Interviewer: The target is an addiction module toxin of the HicA family. What kind of site does it present to the nanobody?

Designer: The site spans strands, loops and helical surface. It is rich in arginine and lysine, with some hydrophobic and acidic side chains among them.

Interviewer: Here is the target sequence: MTPKLPVISGRDCVKALEKIGYKVVRQRGSHLRLKDTNGKLLPVTVPDHKELRPGLVKKILNDANLTVEELIKLL

And here is the starting nanobody: QLQLVESGGGLVQAGGSLRLSCTASGSMYDSGWFRQGPGKEREFVAYIDSEWDELYYADSVKGRFTISRDNAKNTLYLQMNSLKSEDTAVYYCAALSPEDLYNKVWGKGTRVTVSS

Predicted starting complex, target first:
């Protein structure tokens, strides 16, 4: 049984990603582009919305090589 | 389901070049190359991001490797120049299909060995 995806904001997601070495490098409207300063993980895009769609959260986790459990620990 | 088949791997001397190909059974959205060296975790090598219309390279390959794609042929390429022994790995093609933008589909990989 997998843990349930949390309901999070874009800002919460960015803060979590920054804890593992991501940095915001570009913005297009409400979309924030983050790159891994370690040079090993894919860039991700996070919209600055009050609530992120579950599918987008799942994609970001996969690109950042994070499990749901790891994300929860970073919130 | 989208299927990906890599080719072009082999044994090459340091300083040499190889061109990898990845033929897809259908259209690709984002696509890229990853590699896994002996005893190492899989890492991204080069990636085409369709949302931002950008190409990304891992720091270790910048200036030596070039990613490209021919959408009419559903084929992704990796031109690898100035190869080093640390480039020895199994190289994997991965892509998002238009039907599932959240989960990458992976090829079985092609082995590249760079001898000193």
């Amino acid at each position: 049984m997998t843990p349930k995806l949390p309901v999070i904001s874009g800002r919460d997601c960015v803060k979590a990603l920054e804890k593992i070495g991501y940095k915001v490098v570009r913005q297009r409207g409400s979309h924030l582009r983050l790159k891994d300063t370690n040079g090993k993980l894919l860039p991700v895009t996070v919209p600055d919305h009050k609530e992120l769609r579950p599918g987008l959260v799942k994609k970001i986790l996969n690109d950042a090589n994070l499990t749901v459990e790891e994300l929860i620990k970073l919130l | 389901q989208l299927q990906l088949v890599e080719s072009g791997g082999g044994l090459v001397q340091a300083g040499g070049s190889l061109r990898l190909s990845c033929t897809a059974s259908g259209s690709m959205y984002d696509s890229g190359w990853f590699r896994q060296g002996p005893g190492k975790e899989r890492e991204f090598v080069a990636y085409i991001d369709s949302e931002w219309d950008e190409l990304y390279y891992a720091d270790s390959v910048k200036g030596r490797f070039t990613i490209s794609r021919d959408n009419a042929k559903n084929t992704l390429y990796l031109q690898m120049n100035s190869l080093k022994s640390e480039d020895t790995a199994v190289y994997y093609c991965a892509a998002l299909s238009p039907e599932d933008l959240y989960n990458k589909v992976w090829g079985k990989g092609t082995r590249v060995t760079v001898s000193s």

What are the outcomes based on?

Designer: Every structure is predicted, and each verdict on binding is computed from those structures rather than measured. Residues are numbered sequentially along each chain, not by an antibody scheme. Each step is compared with the baseline, the best design so far.

Interviewer: The first step is Y47N+Y56F+L101Y. How does it fare?

Designer: It ranks higher and becomes the baseline. Binder N47 rests against target L42, as the tyrosine does. Binder F56 stays against target K35 and P43 but, lacking the hydroxyl, gives up the hydrogen bond to R33, along with the packing there. Binder position 101 only grazes target K59 either way, and binder F44 loses contact with target K40. These contacts don't explain the gain, and no single edit can take the credit.

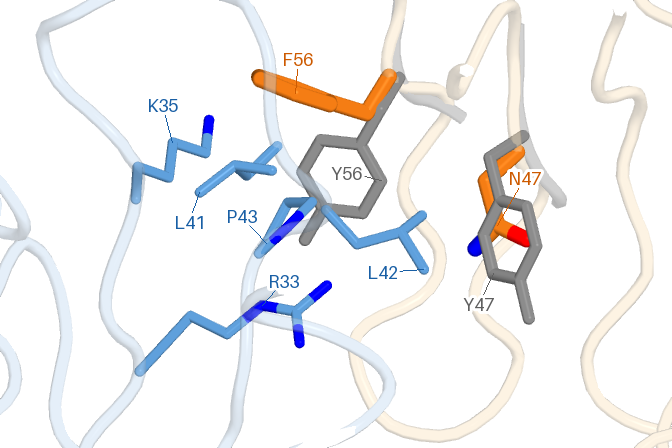
Y56F and Y47N beside target R33, K35, L42 and P43, with old side chains in gray, new ones in orange and target residues in blue. Dashes in these pictures mark polar contacts in a single prediction; the discussion ignores those that don't recur across predictions.

Interviewer: What about W52Y?

Designer: Predicted binding is far weaker, and the binder has no reliable placement. Binder W52 lies against target R26, Q27, R28, R33 and T45, and hydrogen bonds to T45. Its broad indole suits the long, flat-ended arginine side chains, and a smaller ring probably cannot cover that surface while keeping the bond.

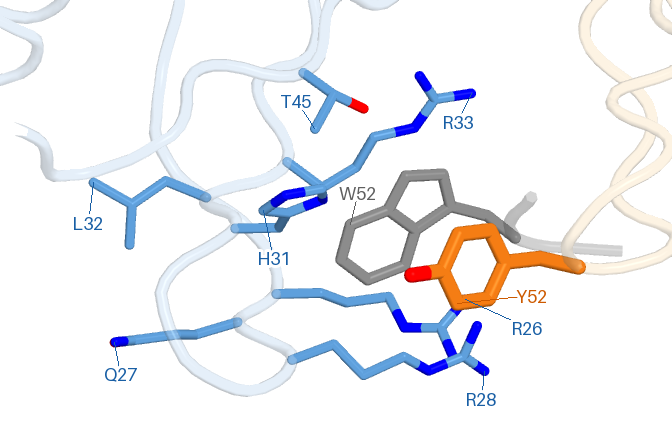
W52Y, with the variant laid onto the earlier design's pose, among target R26, Q27, R28, R33 and T45.

Interviewer: And D49Q?

Designer: That is predicted to be very damaging. Binder D49 forms a salt bridge with target R33, whereas the variant yields no trustworthy pose. Glutamine is both neutral and longer, so the cause could be lost charge, poorer fit or both.

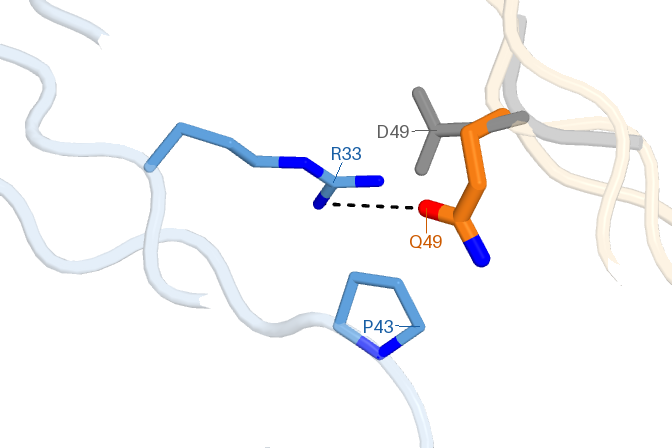
D49Q near target R33 and P43.

Interviewer: What does E51Y do?

Designer: The design ranks lower. Binder E51 has a backbone hydrogen bond with target R28 and a hydrogen bond to target H31, while tyrosine finds no lasting contact. Elsewhere, binder F56 picks up target R33, but binder D59 loses its packing and backbone hydrogen bond with target G39. That suggests a shift reaching beyond the edited position.

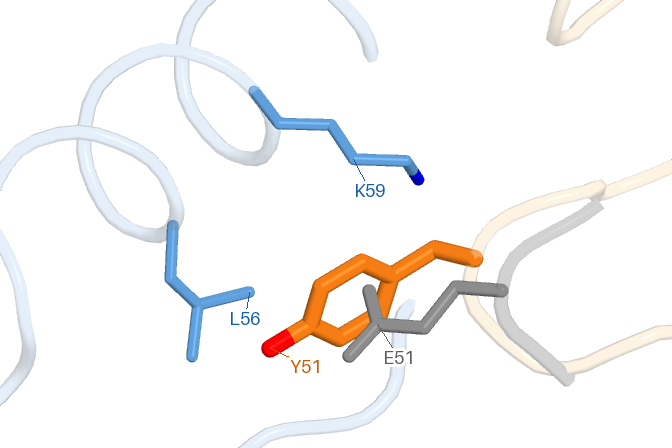
E51Y, with the old binder laid onto the new pose and target L56 and K59 drawn.

Interviewer: How does K104D compare with the baseline?

Designer: It ranks far lower. Binder K104 makes a salt bridge with target D63, and with aspartate there the complex cannot be modelled with confidence. The likely reason is that the edit replaces an attractive pair with neighboring negative charges.

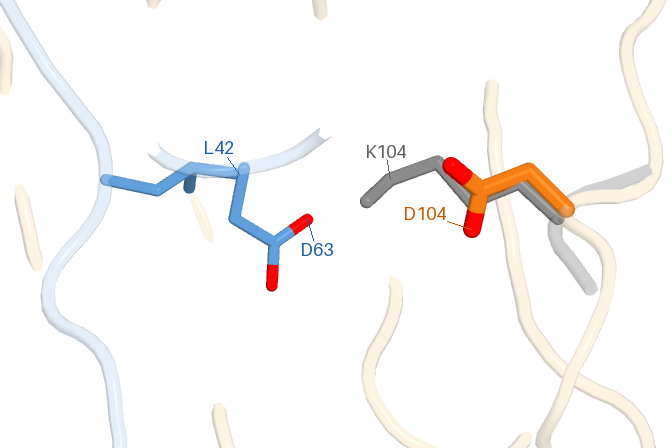
K104D, with the variant laid onto the earlier design's pose, near target L42 and D63.

Interviewer: What happens with E51R+F56Y+Y101L?

Designer: Predicted binding is much weaker, with no dependable pose to inspect. The edits at binder positions 56 and 101 restore the starting residues. E51R replaces the partner of target R28 and H31 with a positive side chain, which this basic patch may repel. The step doesn't separate those effects.

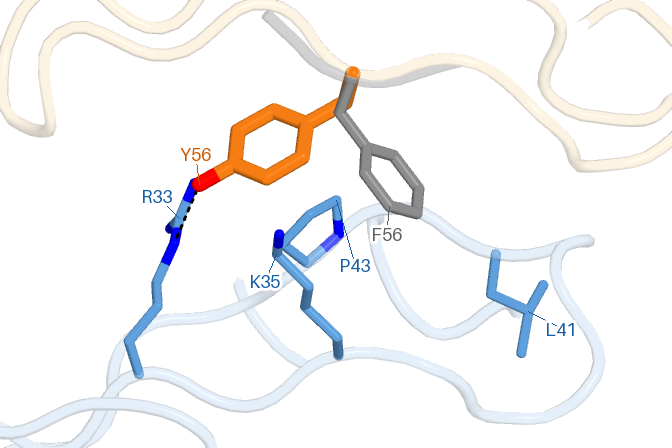
F56Y beside target R33, K35, L41 and P43.

Interviewer: And N47G+E54D+F56L?

Designer: Together they are predicted to be highly damaging, and the binder's placement becomes uncertain. In the baseline, binder N47 touches target L42, binder E54 forms salt bridges with target R26 and R33, and binder F56 lies on target K35 and P43. Each replacement is smaller, so lost reach and packing are plausible causes, though none can be singled out.

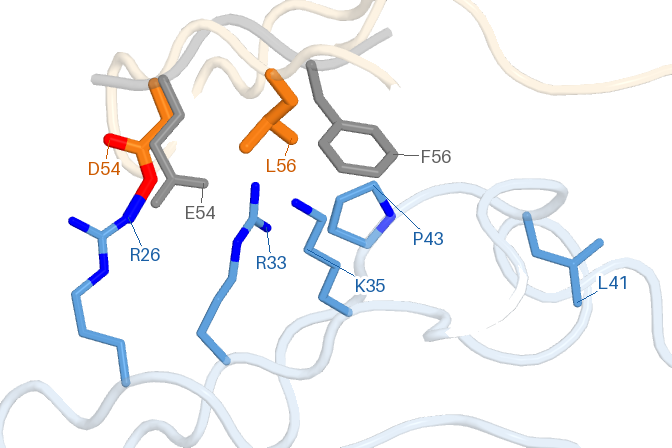
E54D and F56L with target R26, R33, K35 and P43.

Interviewer: What is the result for N47P?

Designer: It ranks far below the baseline. Binder N47 sits against target L42, but the proline variant has no convincing pose. This position lies in a framework strand of the nanobody, where proline's rigid ring and missing backbone hydrogen may distort the surface facing the target.

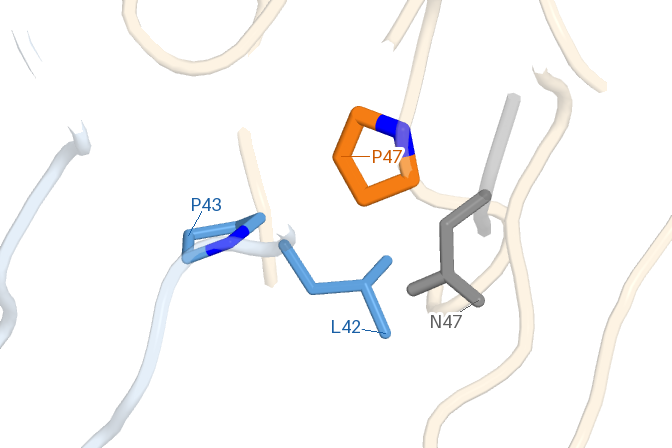
N47P next to target L42 and P43.

Interviewer: How about E51Q?

Designer: Predicted binding is weaker. Glutamine only brushes target R28, H31 and T45, without glutamate's hydrogen bonds to R28 and H31. Because the side chains are nearly the same size, this suggests that negative charge helps hold the binder's loop against the basic patch, which also fits E51Y.

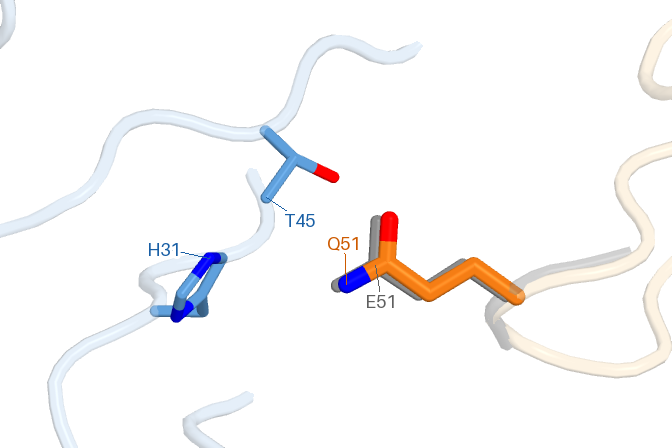
E51Q near target H31 and T45.

Interviewer: Where does Y102E land?

Designer: It ranks lower. Binder Y102 rests on target G55 and L56. Glutamate keeps the G55 contact and gains a salt bridge with target R53, but loses target L56, while binder K62 comes near the like charge of target K35. The new salt bridge apparently doesn't make up for those changes.

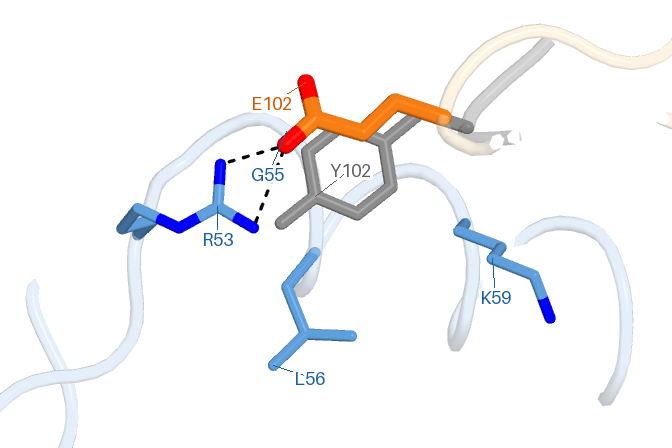
Y102E with target R53, G55, L56 and K59.

Interviewer: What does F56N do?

Designer: Predicted binding is stronger, so the edit joins the baseline. Binder N56 keeps the contact with target P43 and hydrogen bonds to target K35, where phenylalanine simply packs. Binder W52 also gains a backbone hydrogen bond with target R26. A small polar side chain may suit the lysine's charged tip and let the nearby loop settle more closely.

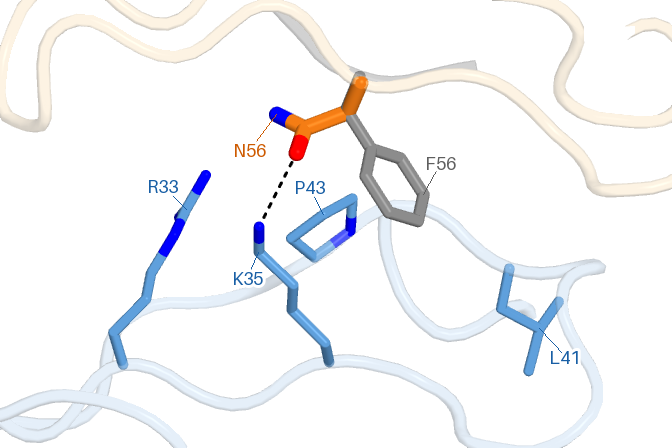
F56N beside target R33, K35, L41 and P43.

Interviewer: And N56E, at the same position?

Designer: That edit is predicted to be damaging, and N56 stays. Glutamate still touches target P43 and forms a salt bridge with target R33, but the hydrogen bond to target K35 disappears, as does the backbone bond between binder W52 and target R26. Target R33 already has acidic partners in binder D49 and E54, so another may add little.

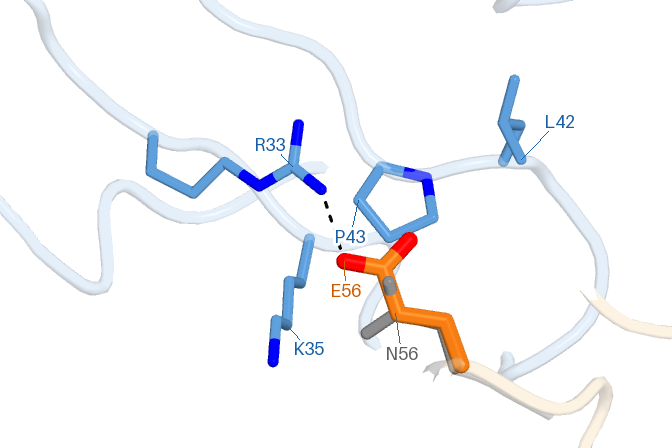
N56E beside target R33, K35, L42 and P43.

Interviewer: How does Y102D fare?

Designer: It ranks much lower. In this baseline, binder Y102 lies against target G55 and K59, whereas aspartate hardly reaches target G55, L56 or K59. Glycine leaves an open patch on a helix that a large side chain can cover, and aspartate is probably too short to do so.

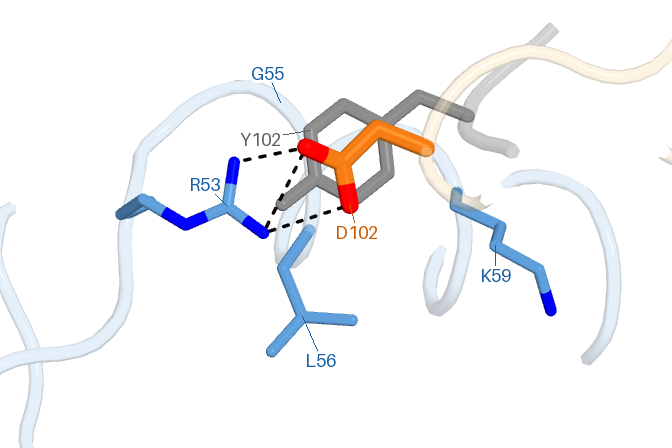
Y102D with target R53, G55, L56 and K59.

Interviewer: And Y102F?

Designer: Predicted binding is weaker. Phenylalanine keeps the ring, yet makes only glancing contact with target G55, L56 and K59. Tyrosine's hydroxyl seems to help seat the ring, although it shows no hydrogen bond to the target that would explain how.

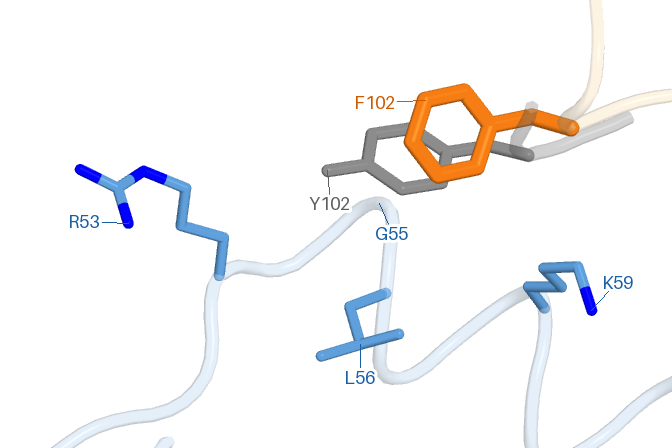
Y102F with target R53, G55, L56 and K59.

Interviewer: What comes of N47Y+N56Y+Y101P?

Designer: The combination is predicted to be very damaging. Binder Y47 still meets target L42, and binder P101 still only skims target K59. Binder Y56 lies against target R33, K35 and P43, with its hydrogen bond going to R33 instead of K35. Meanwhile, binder W52 loses its backbone bond with target R26, and binder E54 loses its salt bridges with target R33 and K35. The bulky Y56 may displace E54, or proline may reshape its own loop, but neither effect is isolated.

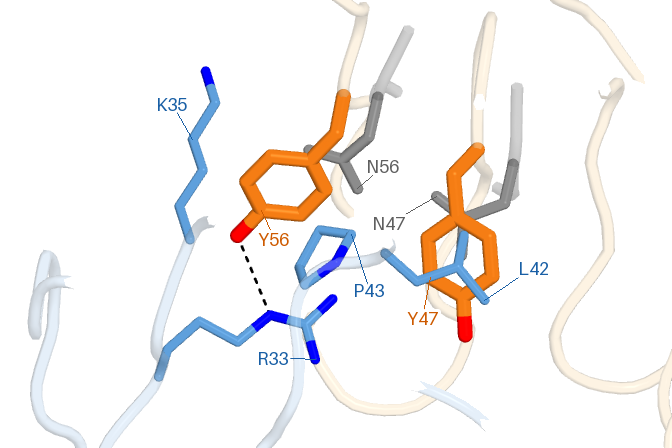
N56Y and N47Y near target R33, K35, L42 and P43.

Interviewer: What about D49Q+E51M+Y102E?

Designer: Predicted binding is far weaker, and no reliable complex emerges. The edits replace the binder residues that pair with target R33, hydrogen bond with target R28 and H31, and cover target G55 and K59. D49Q and Y102E each rank lower alone on the earlier baseline, so both probably contribute. The share of E51M is unknown.

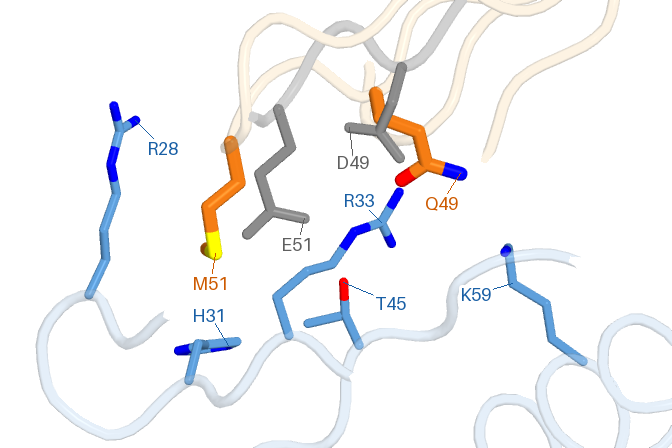
E51M and D49Q with target R28, H31, R33, T45 and K59.

Interviewer: How does K104R compare?

Designer: It is predicted to be advantageous and is carried forward. Binder R104 keeps the salt bridge with target D63, although it also approaches the positive charge of target K59. Arginine's longer reach and broad charged group may pair with aspartate well enough to outweigh that repulsion.

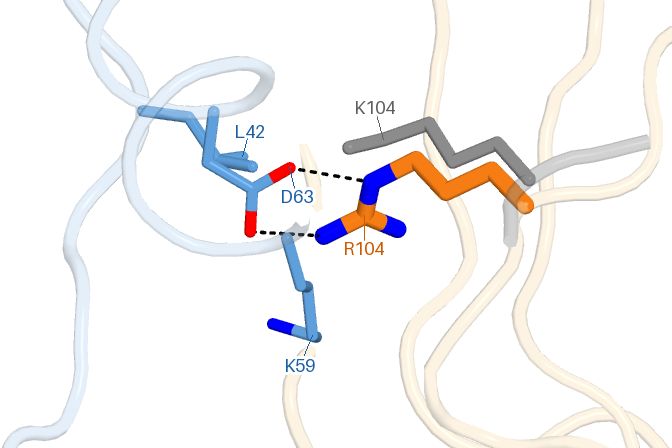
K104R near target L42, K59 and D63.

Interviewer: Which design is best overall?

Designer: The one carrying Y47N+Y56N+L101Y+K104R relative to the start. It ranks far higher than the starting nanobody, and its interface is predicted with confidence.

Its sequence is: QLQLVESGGGLVQAGGSLRLSCTASGSMYDSGWFRQGPGKEREFVANIDSEWDELNYADSVKGRFTISRDNAKNTLYLQMNSLKSEDTAVYYCAALSPEDYYNRVWGKGTRVTVSS

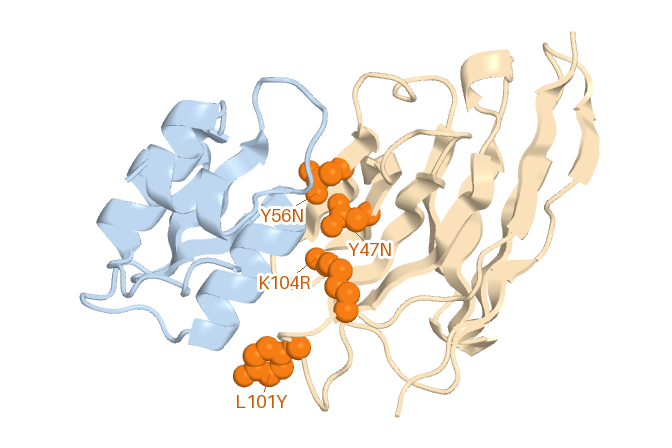
The whole final complex, with the target in pale blue, the binder in pale orange and side chains that differ from the start as orange spheres.

Interviewer: So what does this target want from a binder?

Designer: On the target's basic strands, the predictions favor a tryptophan flanked by acidic side chains. Binder W52 spreads over target R26, Q27, R28, H31, R33 and T45. Around it, binder D49 pairs with target R33, binder E51 has a backbone bond with target R28, and binder E54 pairs with target R26, R33 and K35. At binder position 56, small, neutral asparagine does best among the residues tried, hydrogen bonding to target K35.

Binder F34, F44 and N47 gather around target L42, while binder D59 meets the backbone of target G39, though their individual worth is not established. On the target's helical surface, the predictions favor tyrosine at binder position 102, over target G55, and a positive side chain at binder position 104, preferably arginine, facing target D63.

They disfavor tyrosine in place of binder W52, removing the acids at 49 or 51, proline at 47, an acid at 104, and an acid or phenylalanine at 102. Even against such a basic site, extra negative charge needs care: glutamate at binder position 56 or 102 gains a salt bridge but gives up existing contacts, and predicted binding is weaker.